The starting design is a helical minibinder of 69 residues, modelled against ribosome-binding factor A from Helicobacter pylori.

Target sequence: MNAHKERLESNLLELLQEALASLNDGELNSLSVTKVECSKGKHHAYVFVLSSDHKILSKLKKAEGLIRQFVLQASGWFKCPKLSFVLDNSLEKQLRLDAIFNEIAKGKGND

Starting design: SMFEEIKAAYDEAVEKEDLEGLLKAFEDLQELMQEELEKSGSDKISKKREYKRFKNKIVVKIRKLMEKL

The binder's third helix makes most of the contacts. Its Arg49 and Arg53 form salt bridges with target Glu18, its Asn56 hydrogen bonds to target Gln17 and Ser32, and its Val59 and Val60 cover target Leu13, Thr34 and Leu50. Farther along, binder Arg63 and Glu67 pair with target Asp88 and Lys35. The binder's second helix rests against target Leu95 and Asp98. All structures and binding outcomes here come from computation, not measurement.

## Variant 1: Leu29Val

Binder Leu29, in the second helix, has no lasting contact with the target. Should it become valine, recognition of the target is predicted to continue essentially unaltered. The smaller side chain is no more involved in the interface, and the starting sequence remains the working design.

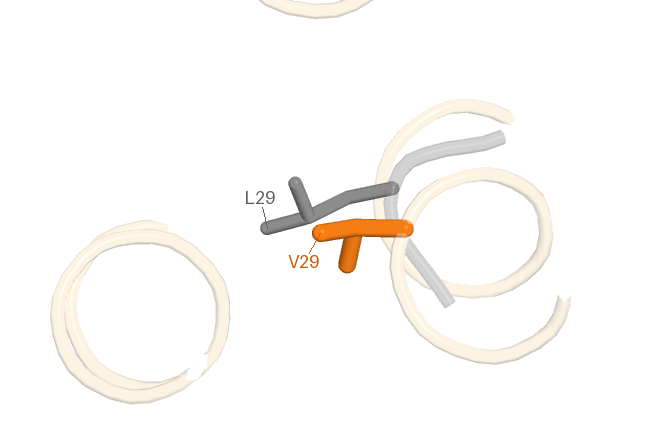
Leu29Val is shown with the old side chain in gray and the new in orange; target residues, blue in close-ups, are too distant to appear here. The close-ups each come from a single predicted structure, whose polar contacts are dashed; a bond that most other predictions lack is treated as absent in the text.

## Variant 2: Glu67Asp

Near the end of the third helix, binder Glu67 lies against target Lys35 and forms a salt bridge with it. The modelled grip of the Glu67Asp variant tightens. Aspartate, one methylene shorter, keeps the salt bridge without the packing, which suggests that the charge pair is what matters. This becomes the working design.

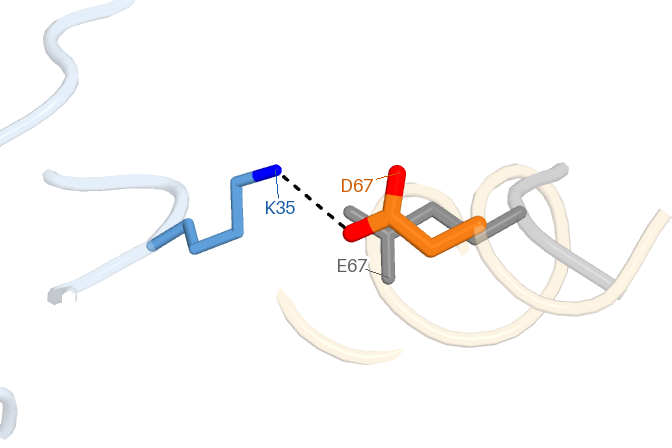
Glu67Asp is shown beside target Lys35.

## Variant 3: Glu27Phe

In the working design, Glu27 of the second helix touches target Ala99. Predicted binding strength for Glu27Phe seems level with the working design. The ring spreads across target Leu95, Asp98 and Ala99, but the broader contact brings no evident benefit, and the change is not kept.

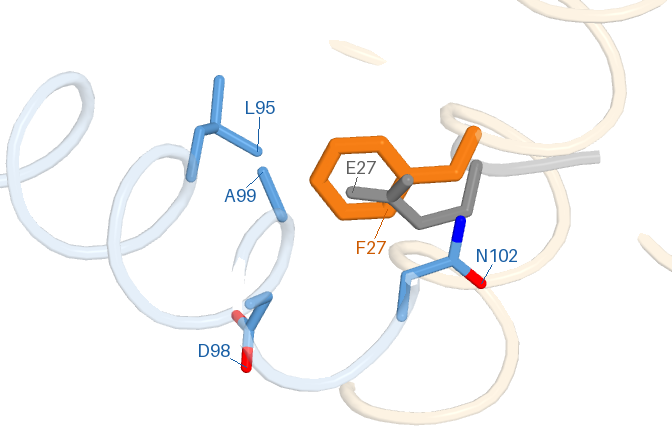
Glu27Phe is shown with target Leu95, Asp98, Ala99 and Asn102.

## Variant 4: Phe26His/Asn56Tyr

Binder Phe26 leans on target Leu95, while binder Asn56 hydrogen bonds to target Gln17 and Ser32. Should both changes be made, recognition is expected to deteriorate sharply. The variant cannot be placed reliably on the target, so its contacts are unknown. A more polar ring beside leucine could be responsible, as could the loss of asparagine's compact amide. Both changes are dropped.

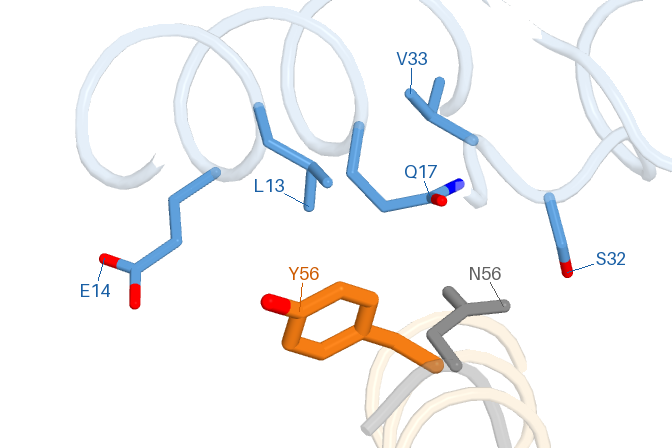
Asn56Tyr is shown with target Leu13, Glu14, Gln17, Ser32 and Val33.

## Variant 5: Met66Ile/Leu69Gln

Binder Met66 meets target Leu91 and Gln94, while the binder's terminal Leu69 has no regular partner. The predicted grip of this variant tightens, and both changes join the working design. Ile66 sits against target Ser90 and Gln94, and Gln69 stays free. A shorter, less flexible side chain at 66 may fit this target helix better, though a more polar tail could also contribute.

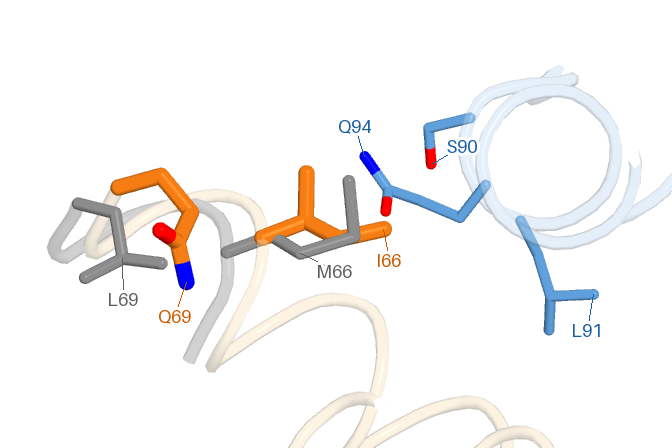
Met66Ile/Leu69Gln is shown with target Ser90, Leu91 and Gln94.

## Variant 6: Leu29Val

Leu29Val returns on the updated binder, where Leu29 still lies outside the interface. Computed binding strength seems level with the working design, which stays as it is. Val29 finds no target partner, and binder Val59 loses touch with target Leu50 at no apparent cost.

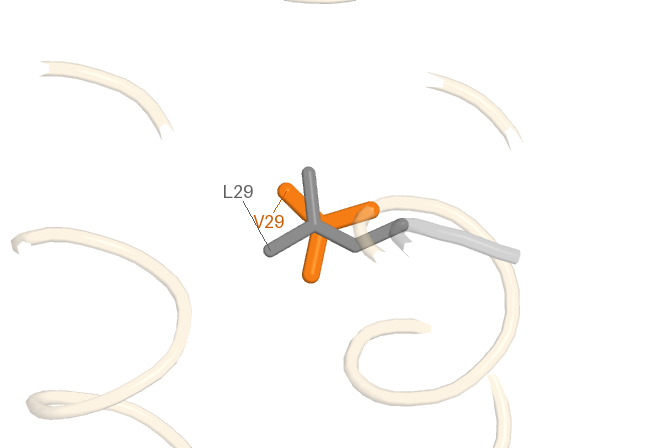
Leu29Val is shown with no target residue near enough to draw.

## Variant 7: Leu19Ser/Ile62Tyr/Arg63Glu/Asp67Met

Binder Leu19 grazes target Gln94, and binder Ile62 rests on target Leu91. The binder's Arg63 and Asp67 form salt bridges with target Asp88 and Lys35. With all four changed, predicted recognition deteriorates severely, and the variant is discarded. No dependable complex emerges. Putting an acid opposite Asp88 while removing the partner of Lys35 is a plausible cause, but no single change can be blamed.

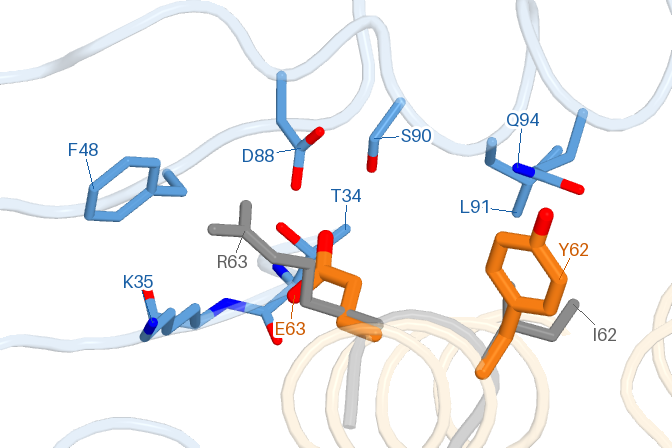
Arg63Glu and Ile62Tyr are laid onto the earlier design's pose, near target Thr34, Lys35, Asp88 and Leu91.

## Variant 8: Phe26Leu/Asn56Phe

Binder Phe26 now spans target Leu50, Leu91 and Leu95. Binder Asn56 lies against target Gln17 and hydrogen bonds to target Ser32. The modelled grip of this variant loosens, so neither change is kept.

Leu26 reaches only Leu95. Phe56 touches target Leu13, Glu14, Gln17 and Val33, but its ring cannot supply the hydrogen bond. Binder Lys52 also trades its bond to the backbone of target Leu31 for bonds to Asn29 and Ser30. The new contacts apparently do not make up for those lost.

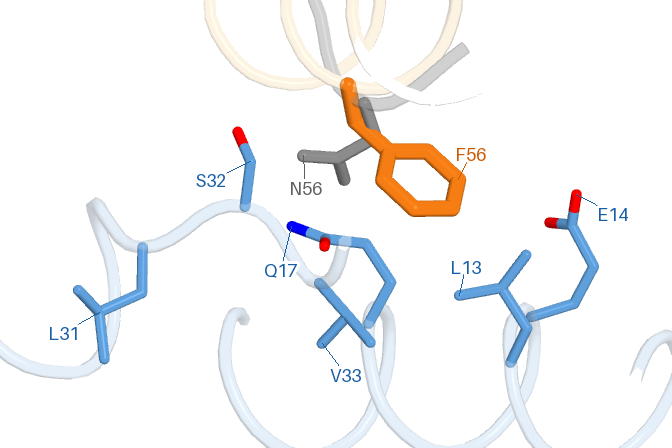
Asn56Phe is shown with target Leu13, Glu14, Gln17, Ser32 and Val33.

## Variant 9: Glu27Ala/Arg53Lys/Val59Gln/Ile62Val

Binder Glu27 touches target Leu95, and binder Arg53 pairs with target Glu18. The binder's Val59 and Ile62 cover target Thr34, Leu50 and Leu91. Predicted binding strength seems far lower than for the working design, and the changes are set aside. The binder's position becomes uncertain. One suspect is Gln59, whose polar amide would face a largely hydrophobic patch, though the other changes may share the cost.

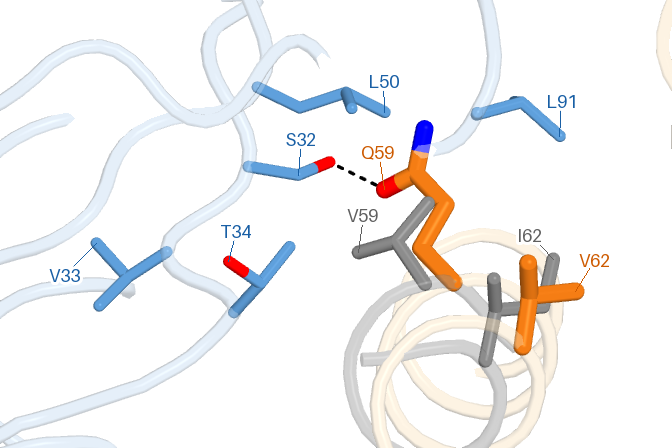
Val59Gln and Ile62Val are shown with target Ser32, Val33, Thr34, Leu50 and Leu91.

## Variant 10: Lys55Tyr/Asn56Asp/Val59Leu/Arg63Tyr

Along the binder's third helix, Lys55 brushes target Ser30 and Ser32, Asn56 bonds to Ser32, Val59 covers target Thr34 and Leu50, and Arg63 pairs with target Asp88. Should these changes be made, recognition is predicted to deteriorate greatly. There is no trustworthy arrangement to inspect, but tyrosine cannot preserve the salt bridge, and aspartate lacks asparagine's side-chain hydrogen bond donor. Either could matter, and the working design stands.

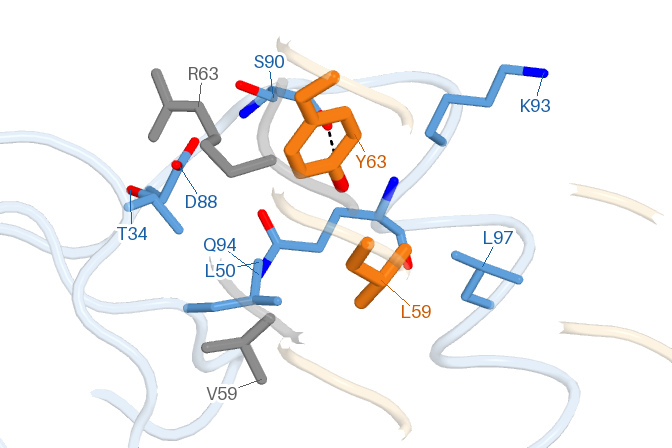
Arg63Tyr and Val59Leu are shown near target Thr34, Leu50, Asp88 and Ser90.

## Variant 11: Asn56Ser/Ile62Leu

Binder Asn56 engages target Gln17 and Ser32, and binder Ile62 sits on target Leu91. The computed grip of this variant loosens greatly, and it is dropped. Ser56 still touches Gln17 but loses the bond to Ser32, while Leu62 only skims target Leu91 and Leu95. Binder Lys52 also lets go of target Ser30 and Leu31. Even conservative swaps alter reach and shape, which may matter at both positions.

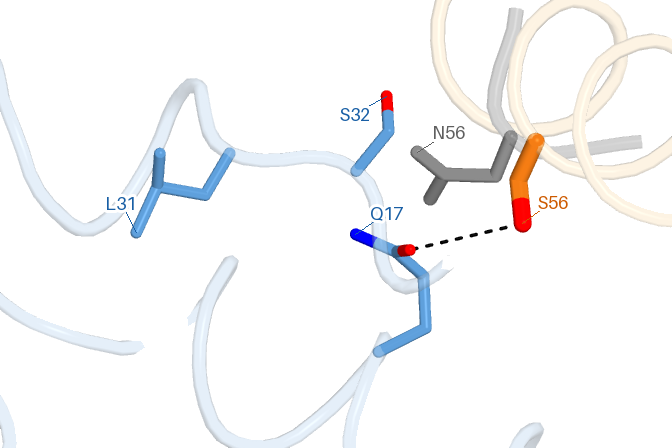
Asn56Ser is shown with target Gln17, Leu31 and Ser32.

## Variant 12: Glu20Ser/Leu29Val/Glu35Ile/Lys52Arg

Binder Glu20 just reaches target Asp98, while binder Leu29 and Glu35 lie outside the interface. Binder Lys52 touches target Ser30 and bonds to the backbone of target Leu31. Predicted binding strength seems higher than for the working design, and all four changes carry forward.

Ser20 hydrogen bonds to Asp98, replacing an encounter between like charges. Arg52 forms a salt bridge with target Glu18 and lies against target Ala21. These are the likeliest sources of the gain, since Val29 and Ile35 make no lasting contact, but neither is tested alone.

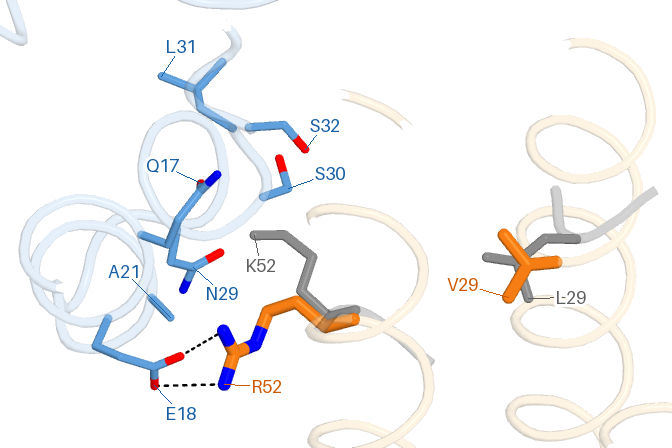
Lys52Arg and Leu29Val are shown with target residues including Glu18, Ala21, Ser30 and Leu31.

## Variant 13: Glu38Pro/Ser40Leu

Binder Glu38 lies late in the second helix and Ser40 in the following loop, neither engaging the target. Should both be changed, recognition is expected to continue much as before. The new residues also stay clear of the target. Proline often disrupts helices, but may be tolerated this near the end of one. The pair is not adopted.

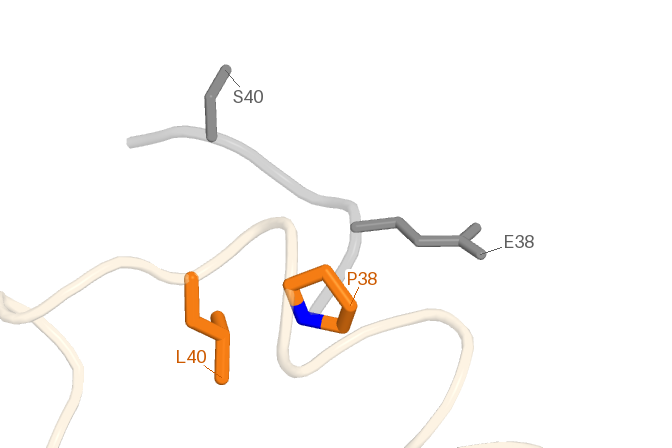
Glu38Pro/Ser40Leu is shown with the old binder laid onto the new pose and no target residue in range.

## Variant 14: Ser46Ala/Ile62Thr

Binder Ser46 has no regular target partner, whereas binder Ile62 contacts target Leu91. The predicted grip of this variant neither tightens nor loosens, leaving the working design unchanged. Ala46 stays out of contact and Thr62 still meets Leu91, perhaps because threonine branches at the same carbon as isoleucine.

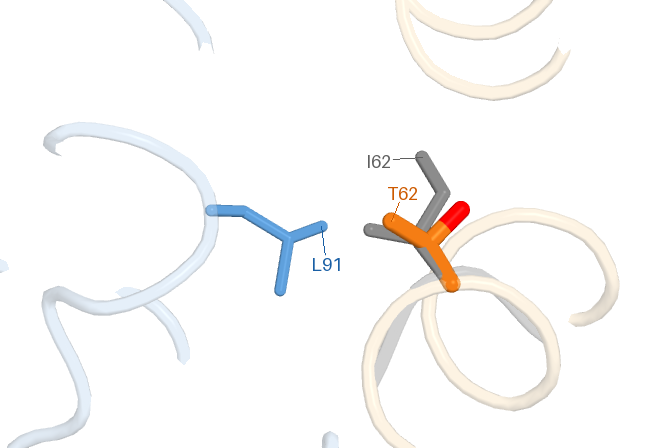
Ile62Thr is shown beside target Leu91.

## Variant 15: Asp67Trp

Binder Asp67 holds the salt bridge to target Lys35. Computed binding strength for Asp67Trp seems far lower than for the working design, so aspartate stays. The variant has no convincing placement on the target. This time the loss belongs to one change, probably because tryptophan removes the negative charge, adds considerable bulk, or both.

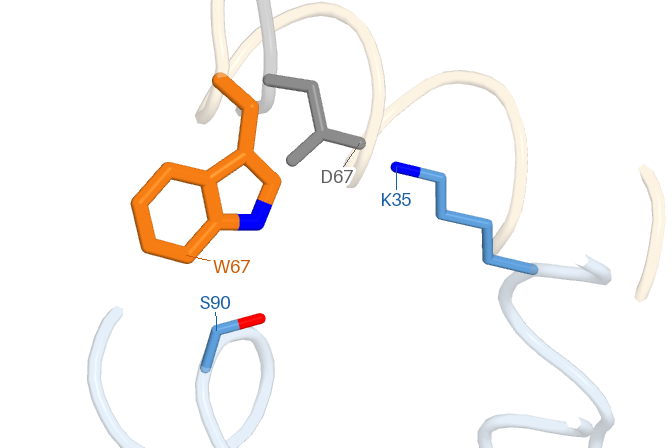
Asp67Trp is shown with target Lys35 and Ser90.

## Variant 16: Glu31Lys

Binder Glu31, in the second helix, makes no sustained target contact. Should lysine reverse its charge, recognition is predicted to remain about the same. Lys31 has no target partner either, which probably explains the indifference. The change is not kept.

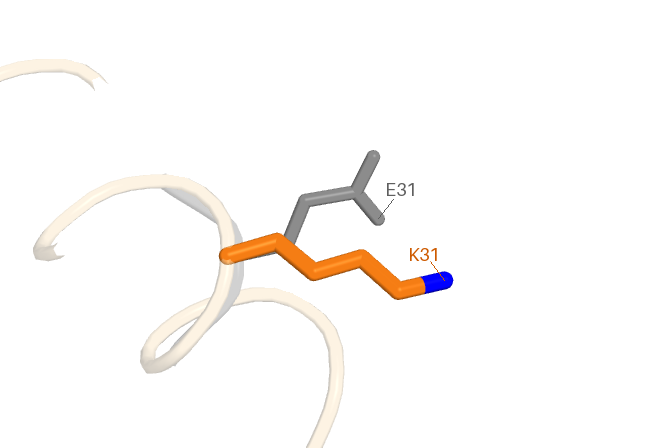
Glu31Lys is shown with no target residue close enough to appear.

## Variant 17: Glu27Val/Asn56Thr

Binder Glu27 rests on target Leu95, and binder Asn56 meets target Gln17 and Ser32. The modelled grip of this variant loosens sharply, and both changes are discarded. Val27 hardly reaches Leu95, and binder Ile66 slips off target Leu91. Thr56 keeps the contact with Gln17 but, like serine, misses the bond to Ser32. A short hydroxyl side chain may be a poor substitute for the amide, although Val27 could contribute too.

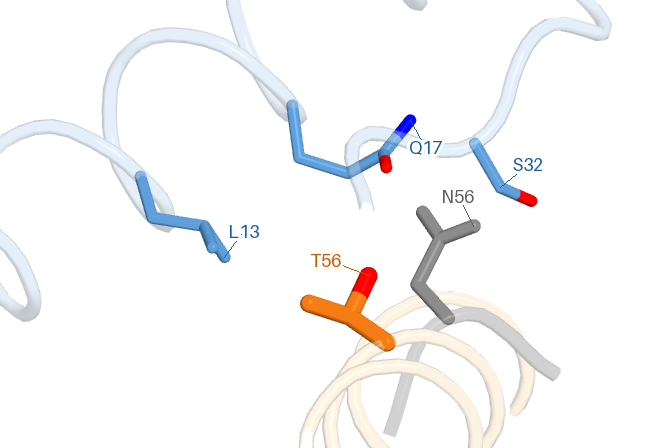
Asn56Thr is shown with target Leu13, Gln17 and Ser32.

## Variant 18: Leu19Tyr/Asn56Gln

Binder Leu19 now lies against target Gln94, while binder Asn56 touches target Gln17 and bonds to Ser32. Predicted binding strength seems far lower than for the working design, which is retained. The complex is too uncertain for contacts to explain why. Glutamine's extra methylene may misplace the amide, or tyrosine may crowd Gln94.

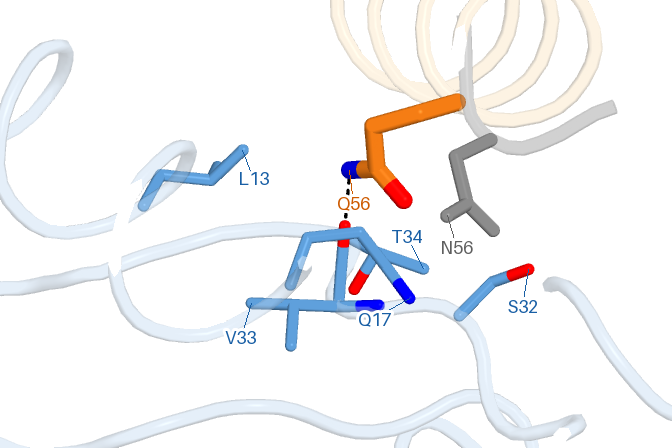
Asn56Gln is shown with target Leu13, Gln17, Ser32, Val33 and Thr34.

## What the target wants

The best design overall is variant 12, which differs from the start by Glu20Ser/Leu29Val/Glu35Ile/Lys52Arg/Met66Ile/Glu67Asp/Leu69Gln. It is predicted to bind far better than the starting design, with a confidently modelled interface.

Final design: SMFEEIKAAYDEAVEKEDLSGLLKAFEDVQELMQIELEKSGSDKISKKREYRRFKNKIVVKIRKLIDKQ

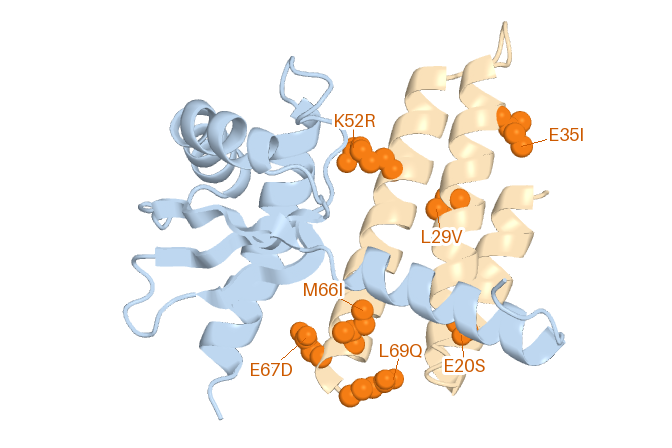
The final complex has the target in pale blue and the binder in pale orange, with side chains that differ from the start as orange spheres.

The predictions favor a third helix with complementary charges on either side of a compact center. Binder Arg52 and Arg53 face target Glu18, binder Arg63 faces target Asp88, and binder Asp67 faces target Lys35. The evidence is cleanest at 67, where single changes put aspartate ahead of glutamate and far ahead of tryptophan.

In the center, they favor asparagine at binder position 56, hydrogen bonded to target Ser32. Every variant that replaces it fares worse, though each carries other changes too. The binder's Val59, Val60 and Ile66 supply branched hydrophobic surfaces for target Leu13, Leu50 and Leu91, and position 62 appears to accept isoleucine or threonine. On the second helix, the favored design sets Leu19, Leu23 and Phe26 against the area around target Gln94 and Leu95, with a small, neutral Ser20 beside target Asp98.

The predictions argue against disturbing binder Asn56, giving up the charges at 63 and 67 and, more tentatively, replacing Phe26 or making Val59 polar. Changes outside the interface, at binder positions 29, 31, 38 and 40, appear tolerated but offer no predicted gain by themselves.